# Antibody Side Chains at the Surface of a DUF4265 Protein

The target is a DUF4265 domain-containing protein from Actinomycetes: MTAESRDVPNALLQRLVGDRMYSVEFVLNDYVQLRFDGPPGGSPVTLNSYVWPTVDCGERVWHEADLGYADALRRLVPGTVGSTSEDTGAGIQIFLDTGSVTIHPKLEEVHVEIAEIMGFADGSWTVWRPAEGSFDDLA

The starting antibody Fv, with its heavy chain (HC) and light chain (LC) each numbered sequentially, is: VH: QVQLVQSGAEVKKPGASVKVSCKASGYTFTDYWMHWVRQAPGQGLEWMGRIQIEANTKKYAPRLQDRVTMTRDTSTSTVYMELSSLRSEDTAVYYCARLAEGLPAYWGQGTTVTVSS VL: DVVMTQSPLSLPVTLGQPASISCKSSQSLVKPSGIPMLNWFQQRPGQSPRRLIYEASNRDSGVPDRFSGSGSGTDFTLKISRVEAEDVGVYYCMQSFADVSTFGQGTRLEIK

The predicted pose of the binder on its target:
């Protein structure tokens, strides 16, 4: 019995290390789609944030309601992923050479899933939901 | 109104440690980085390091990396800079600073640390 | 470390005349986004430093428009269009491009 097989969220997220975040897309003004690529010829990986992420492009954190939020997101592109983290109470974090993106909603901001990552060449994917895994603190 | 208020002057002997505090008020403490900068008498500014408050991540100047520690206490909105194994050349005024782009920069009033035998 | 070199180190200026301070970096300070991560600070005698310029050319709030910054890549300039008595002090550039920031040596501006 392998109790440690498929501790999926951080294991998949860390596969982004070394990849380039090359696109940030506002979809229907409803969610944000982040796209990552690696060496030429590889398939892009997509991270959907179904809540508004916060952005740190140096010296401060930008929230969706802040004037200049879209500019802060744009300043991250293109950016190379240096590290990732996923901790209960801190959410999902992606650290780029251009700044960082954090997905850590309040419960009242969550209407469906929190985030989803897909497009890995081996067909791996996962979904983040409130009250489970890395978001166990959102009960 | 943003304020950064630092702890008072310190006199230390070589080989001791010093811990300077910087209490922030007037803004959301966790939304901003904090820098530490020092200035020896008659000398220029030397960047010591910075702490990203929310993530609790730090970067230090390589010359100081083995002697400096930066911490924060979010419940009191206070950052700390501790410098160990003090030498006479560590005599300086120590500043904390919030250097947010697009917003006013703020500096603490400075803390004089004197290292003498 | 990124080395920041200022010139001149001492700058005597007649009141009302322009002043220009150069800052050169040992490597490009331009992020992939195109943003130059270069800051200018002023320190008046006996005071804490004050930021004048961020991202090479953006004035901080409350900084008079006689101060301007320019440059990109490795070469940057701070200009004062007409020096006033309160401009006396030391001026520093600082790069925030690398994880480890560094200051220039400082330029002492004096009224002659």
């Amino acid at each position: 019995m392998t109790a440690e097989s498929r501790d999926v969220p951080n294991a998949l997220l860390q596969r982004l290390v070394g990849d380039r975040m090359y696109s940030v897309e506002f979809v229907l003004n409803d969610y944000v789609q982040l796209r990552f690529d690696g060496p030429p010829g590889g398939s892009p990986v997509t991270l959907n944030s179904y809540v508004w992420p916060t952005v740190d492009c140096g010296e401060r954190v930008w929230h969706e309601a802040d004037l200049g939020y879209a500019d802060a997101l744009r300043r991250l592109v293109p950016g190379t992923v240096g590290s990732t983290s996923e901790d209960t109470g801190a959410g999902i974090q992606i650290f780029l050479d251009t700044g960082s993106v954090t997905i850590h909603p309040k419960l009242e901001e969550v209407h469906v899933e929190i985030a989803e990552i897909m497009g890995f060449a081996d067909g791996s994917w996962t979904v983040w939901r409130p009250a489970e895994g890395s978001f166990d603190d959102l009960a | 109104q943003v304020q950064l208020v630092q702890s008072g002057a310190e006199v230390k002997k070589p080989g001791a440690s010093v811990k300077v505090s910087c209490k922030a008020s007037g803004y959301t403490f966790t939304d901003y980085w904090m820098h530490w900068v020092r200035q020896a008498p008659g000398q220029g500014l030397e960047w010591m390091g910075r702490i990203q408050i929310e993530a609790n991540t730090k970067k230090y100047a390589p010359r100081l990396q083995d002697r400096v520690t930066m911490t924060r206490d979010t419940s009191t909105s206070t950052v700390y800079m501790e410098l160990s194994s003090l030498r006479s050349e560590d005599t300086a005024v120590y500043y904390c600073a919030r250097l947010a782009e697009g917003l006013p920069a703020y500096w603490g009033q400075g803390t004089t640390v004197t290292v003498s035998s | 470390d990124v080395v920041m070199t200022q010139s001149p180190l001492s700058l005597p200026v007649t009141l009302g005349q322009p002043a220009s301070i150069s800052c050169k970096s040992s490597q490009s300070l331009v992020k992939p986004s195109g943003i130059p991560m270069l800051n200018w600070f002023q320190q008046r005698p006996g005071q804490s430093p004050r930021r004048l310029i961020y991202e090479a050319s953006n004035r901080d709030s409350g900084v008079p428009d006689r101060f301007s910054g320019s440059g990109s890549g490795t070469d940057f300039t701070l200009k004062i269009s007409r020096v006033e008595a309160e401009d006396v002090g030391v001026y520093y550039c600082m790069q925030s491009f690398a994880d480890v920031s560094t200051f220039g040596q400082g330029t002492r501006l004096e009224i002659k």

All structures and binding effects described here are computed predictions rather than measurements.

## The LC loops

Variant 1 changes LC serine 33 to asparagine. The serine, in CDR1, only grazes target Arg75. Due to this replacement, the predicted interaction is reinforced, and the variant becomes the incumbent, the best design so far and the base for further replacements. LC Asn33 hydrogen-bonds to the backbone of target Arg75 and rests against that residue and target Thr98. Its longer polar side chain probably spans a gap that serine cannot.

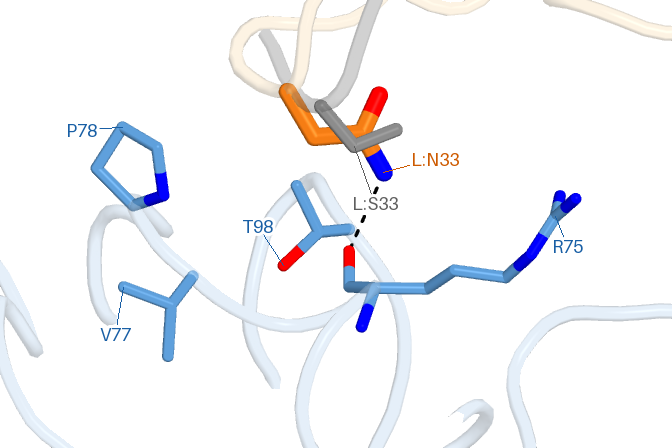
LC serine 33 (gray) to asparagine (orange), with target Arg75, Val77, Pro78 and Thr98 in blue. In every panel, a dashed line is a polar contact in that particular model; the text follows the consensus of the predictions, so the two can differ.

Variant 2 changes LC serine 101 to arginine. This CDR3 serine has no lasting contact with the target. Predicted binding after the replacement is about the same, so the incumbent stays. The arginine forms a salt bridge with target Glu59. The cost of stripping water from two charges and ordering a flexible side chain may cancel their attraction here.

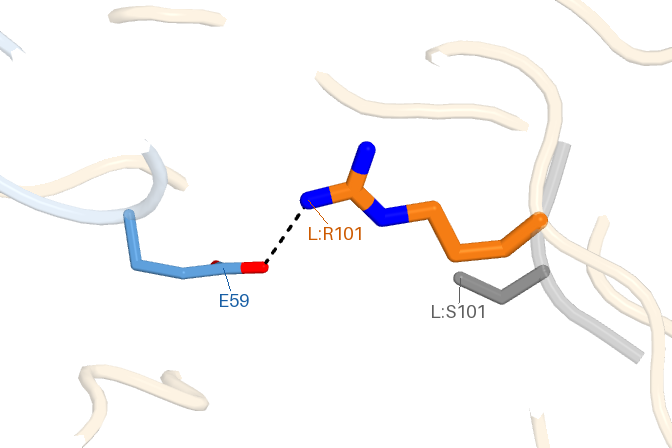
LC serine 101 to arginine, with target Glu59.

## HC CDR1 and its LC partners

Variant 3 changes HC tyrosine 32 to methionine. The tyrosine lies against target Arg60. Were the binder to take on this replacement, the expected result would be a large loss of binding, and the incumbent is kept. The variant cannot be placed reliably on the target, so its contacts are unknown. A flat aromatic ring plausibly supports the arginine in a way that flexible methionine cannot.

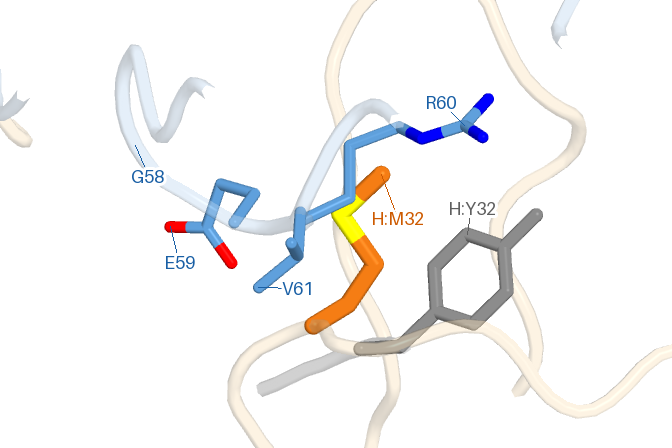
HC tyrosine 32 to methionine, overlaid on the earlier design's pose, with target Gly58, Glu59, Arg60 and Val61.

Variant 4 changes HC tryptophan 33 to tyrosine and LC serine 101 to arginine. The tryptophan hydrogen-bonds to target Asp56, covers Asp56, Gly58 and Glu59, and pairs its backbone with that of Glu59; the serine has no regular partner. Introducing both is predicted to raise binding to the target, and both enter the new incumbent.

HC Tyr33 keeps the tryptophan's contacts. LC Arg101 makes its salt bridge and now also hydrogen-bonds to the backbone of target Gly58, while HC His35 stops packing against Glu59. Since the arginine alone makes little difference, the gain appears to require the tyrosine, whose smaller ring may let the arginine settle more closely.

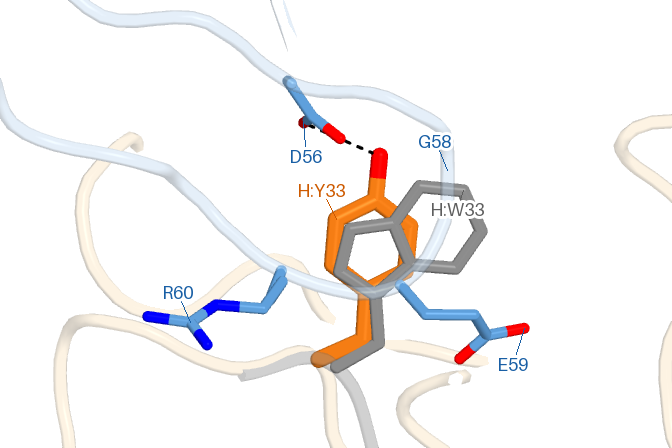
HC tryptophan 33 to tyrosine, with target Asp56, Gly58, Glu59 and Arg60.

Variant 5 changes HC aspartate 31 to asparagine and LC asparagine 33 to glycine. HC Asp31 shares a backbone hydrogen bond with target Val61 and sits near the like charge of target Asp66; LC Asn33 bonds to the backbone of target Arg75. Due to this pair, the modelled interaction is undermined, and the incumbent stands.

HC Asn31 keeps the backbone bond without the repulsion, but LC Gly33 has no hold on the target, and LC Ile35 loses contact with Arg75. These LC losses probably outweigh the charge relief and some new HC contacts, although neither replacement is tested alone.

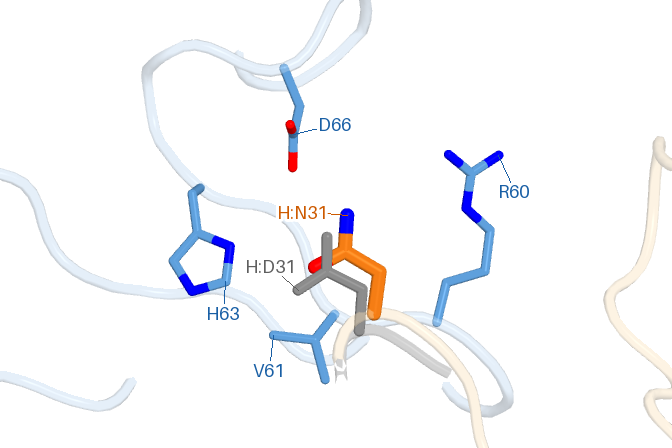
HC aspartate 31 to asparagine, with target Arg60, Val61, His63 and Asp66.

## Around target Glu59

Variant 6 changes HC glutamate 101 to tyrosine and LC arginine 101 to asparagine, one in each CDR3. The glutamate presses against target Glu59 despite their shared charge, while the arginine engages target Gly58 and Glu59. Computed binding after these replacements is essentially unchanged, and neither is carried forward. HC Tyr101 touches Glu59 without repulsion, whereas LC Asn101 makes no persistent contact. Removing an unfavorable charge pair may offset losing a favorable one.

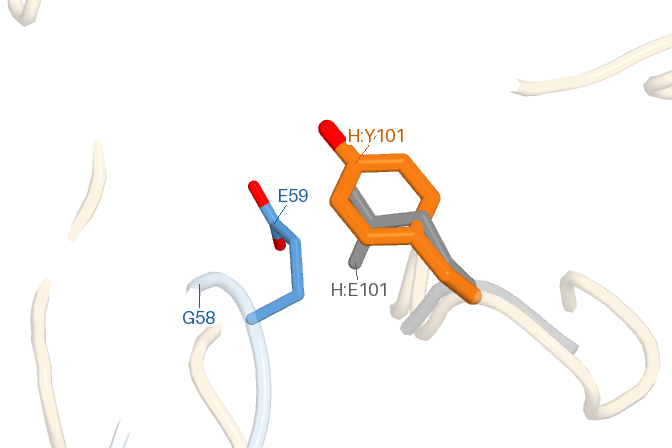
HC glutamate 101 to tyrosine, with target Gly58 and Glu59.

Variant 7 changes HC tyrosine 33 to leucine and LC serine 96 to asparagine. The tyrosine lies across target Asp56, Gly58 and Glu59, while the serine, in CDR3, has no stable target partner. Were the binder to take on both, the predicted result would be a large loss of binding, so the incumbent remains.

HC Leu33 only brushes the target, and LC Arg101 loses its bond to Gly58. LC Asn96 gains a hydrogen bond to target Glu59. Losing the tyrosine's ring and hydrogen bonds is the likelier cause, though the paired change cannot establish it.

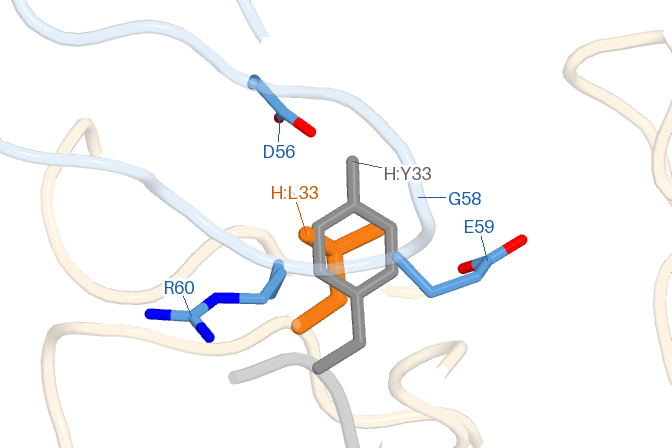
HC tyrosine 33 to leucine, with target Asp56, Gly58, Glu59 and Arg60.

Variant 8 changes LC arginine 101 to glycine. The arginine bonds to the target Gly58 backbone and pairs with the charge of Glu59. Introducing glycine is expected to lower binding, and the incumbent is retained. Both contacts disappear with the side chain. Arginine therefore seems to contribute alongside HC Tyr33, even though it adds little alongside tryptophan; glycine may also loosen the loop.

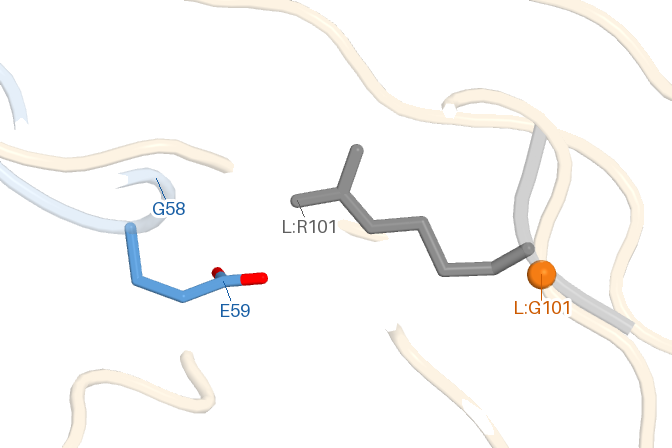
LC arginine 101 to glycine, with target Gly58 and Glu59.

Variant 9 changes HC histidine 35 to leucine. This CDR1 histidine hydrogen-bonds to target Glu59. Due to the replacement, the computed interaction is weakened, and the incumbent keeps its histidine. Leucine makes no sustained target contact. It cannot donate a side-chain hydrogen bond, so it probably leaves the target carboxylate less well satisfied.

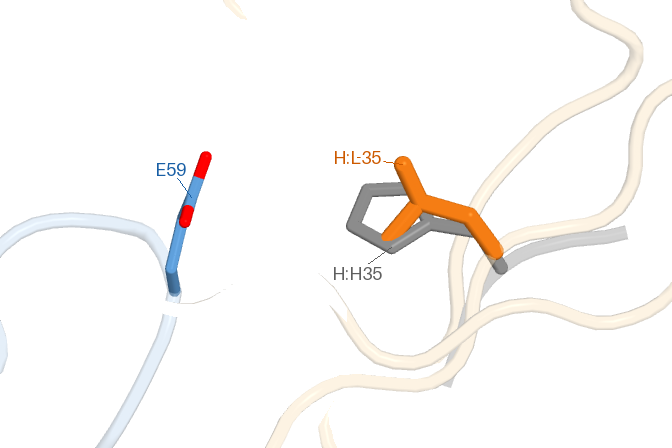
HC histidine 35 to leucine, with target Glu59.

## The two CDR1 loops

Variant 10 changes LC proline 32 to serine. The proline rests against target Asp97 and Thr98. Predicted binding after this replacement is improved, making the variant the incumbent.

LC Ser32 fits against target Gly79 and hydrogen-bonds to Thr80 and Asp97, with a further bond from its backbone to Asp97. Proline has neither a hydroxyl nor a backbone NH, so supplying both probably suits this polar patch. Elsewhere, HC Glu54 gains a hydrogen bond to target His63.

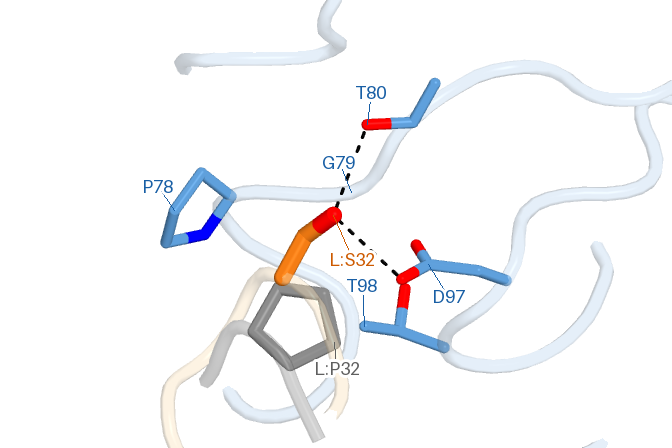
LC proline 32 to serine, with target Pro78, Gly79, Thr80, Asp97 and Thr98.

Variant 11 changes HC tyrosine 33 to glutamate. The tyrosine covers target Asp56, Gly58 and Glu59, bonding to Asp56 and the Glu59 backbone. Were the binder to adopt glutamate, the modelled result would be a loss of binding, so the incumbent stays. HC Glu33 still touches Glu59 but loses those hydrogen bonds and brings a negative charge near both target acids. Repulsion and lost packing likely outweigh a salt bridge gained between HC Glu101 and target Arg75.

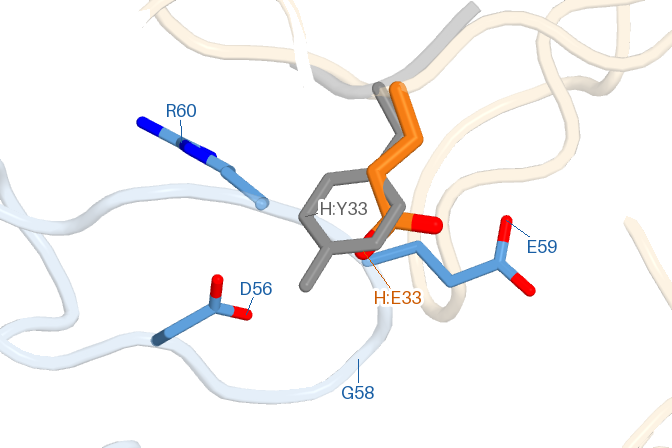
HC tyrosine 33 to glutamate, with target Asp56, Gly58, Glu59 and Arg60.

## HC CDR2 and the wider interface

Variant 12 changes HC glutamate 54 to tyrosine and LC lysine 31 to asparagine. The CDR2 glutamate hydrogen-bonds to target His63; the CDR1 lysine leans on target Asp97 and bonds to its backbone. Introducing both is predicted to leave binding about where it is, and the incumbent is unchanged. HC Tyr54 lies against target Val61 and His63, while LC Asn31 preserves the backbone bond and touches target Thr98. The variant seems to exchange contacts for others of similar worth.

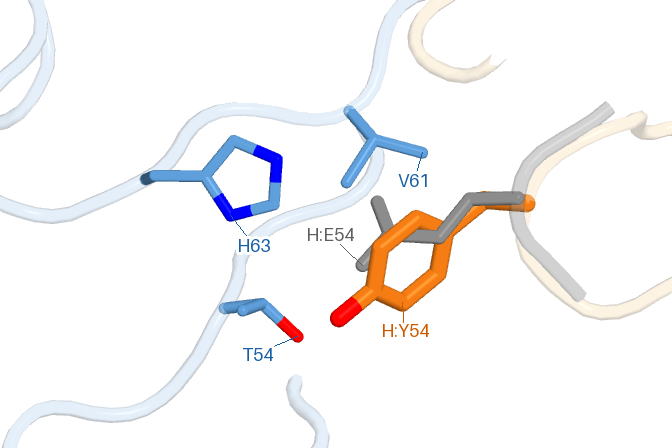
HC glutamate 54 to tyrosine, with target Thr54, Val61 and His63.

Variant 13 changes HC leucine 103 to tyrosine and LC arginine 101 to tyrosine. The CDR3 leucine scarcely reaches target Arg60, and the arginine holds target Gly58 and Glu59. With this pair, the predicted strength of the interaction is largely undisturbed, and neither is adopted.

HC Tyr103 hydrogen-bonds to target Arg60 and packs against it and Trp62. LC Tyr101 hydrogen-bonds to target Glu59, which finds a new salt-bridge partner in HC Arg50. These contacts may compensate for the missing LC arginine.

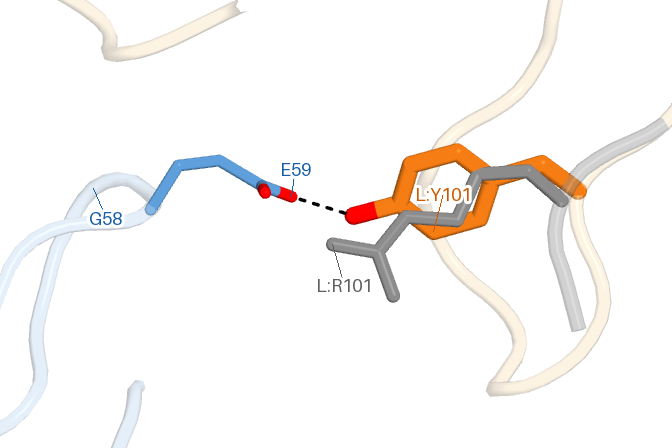
LC arginine 101 to tyrosine, with target Gly58 and Glu59.

Variant 14 changes HC alanine 55 to arginine. The alanine, in CDR2, makes no consistent target contact. Computed binding after this replacement is much the same, and the incumbent holds. The arginine hydrogen-bonds to target Gln93 and the backbone of target Ala90. The contacts alone do not explain why these bonds bring no gain.

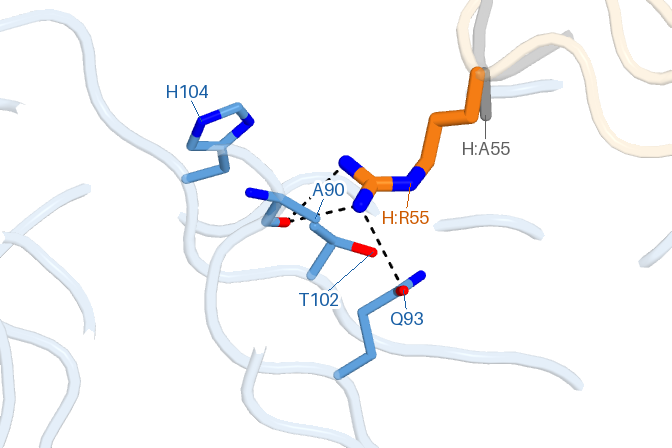
HC alanine 55 to arginine, with target Ala90, Gln93, Thr102 and His104.

## The interface as a whole

The best design is variant 10, predicted to bind far better than the start. It carries HC Tyr33, LC Ser32, LC Asn33 and LC Arg101: VH: QVQLVQSGAEVKKPGASVKVSCKASGYTFTDYYMHWVRQAPGQGLEWMGRIQIEANTKKYAPRLQDRVTMTRDTSTSTVYMELSSLRSEDTAVYYCARLAEGLPAYWGQGTTVTVSS VL: DVVMTQSPLSLPVTLGQPASISCKSSQSLVKSNGIPMLNWFQQRPGQSPRRLIYEASNRDSGVPDRFSGSGSGTDFTLKISRVEAEDVGVYYCMQSFADVRTFGQGTRLEIK

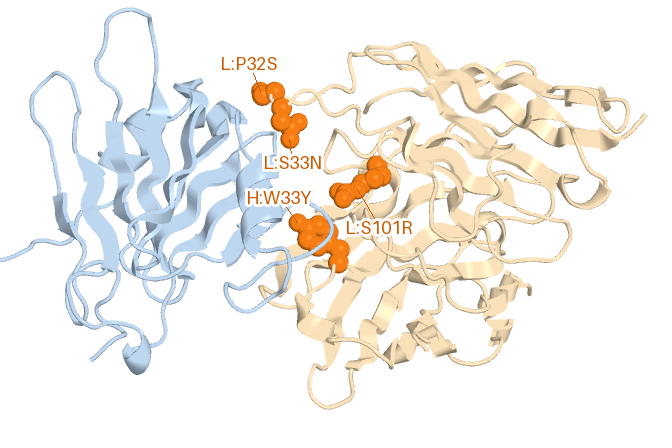
The final complex, with the target pale blue, the binder pale orange and side chains that differ from the start as orange spheres.

The predictions favor an aromatic HC CDR1, with Tyr32 against target Arg60 and Tyr33 across target Asp56, Gly58 and Glu59. They favor hydrogen-bond donors around target Glu59, namely HC His35 and LC Arg101, although the arginine can be exchanged alongside certain HC CDR3 replacements. In LC CDR1 they prefer compact polar side chains: Ser32 for target Thr80 and Asp97, and Asn33 for the target Arg75 backbone.

They disfavor trading the HC CDR1 tyrosine rings for nonaromatic side chains, putting an acid at HC position 33, or removing a partner of target Glu59 without compensation. New contacts from HC positions 54 and 55 bring no predicted advantage in the variants tried.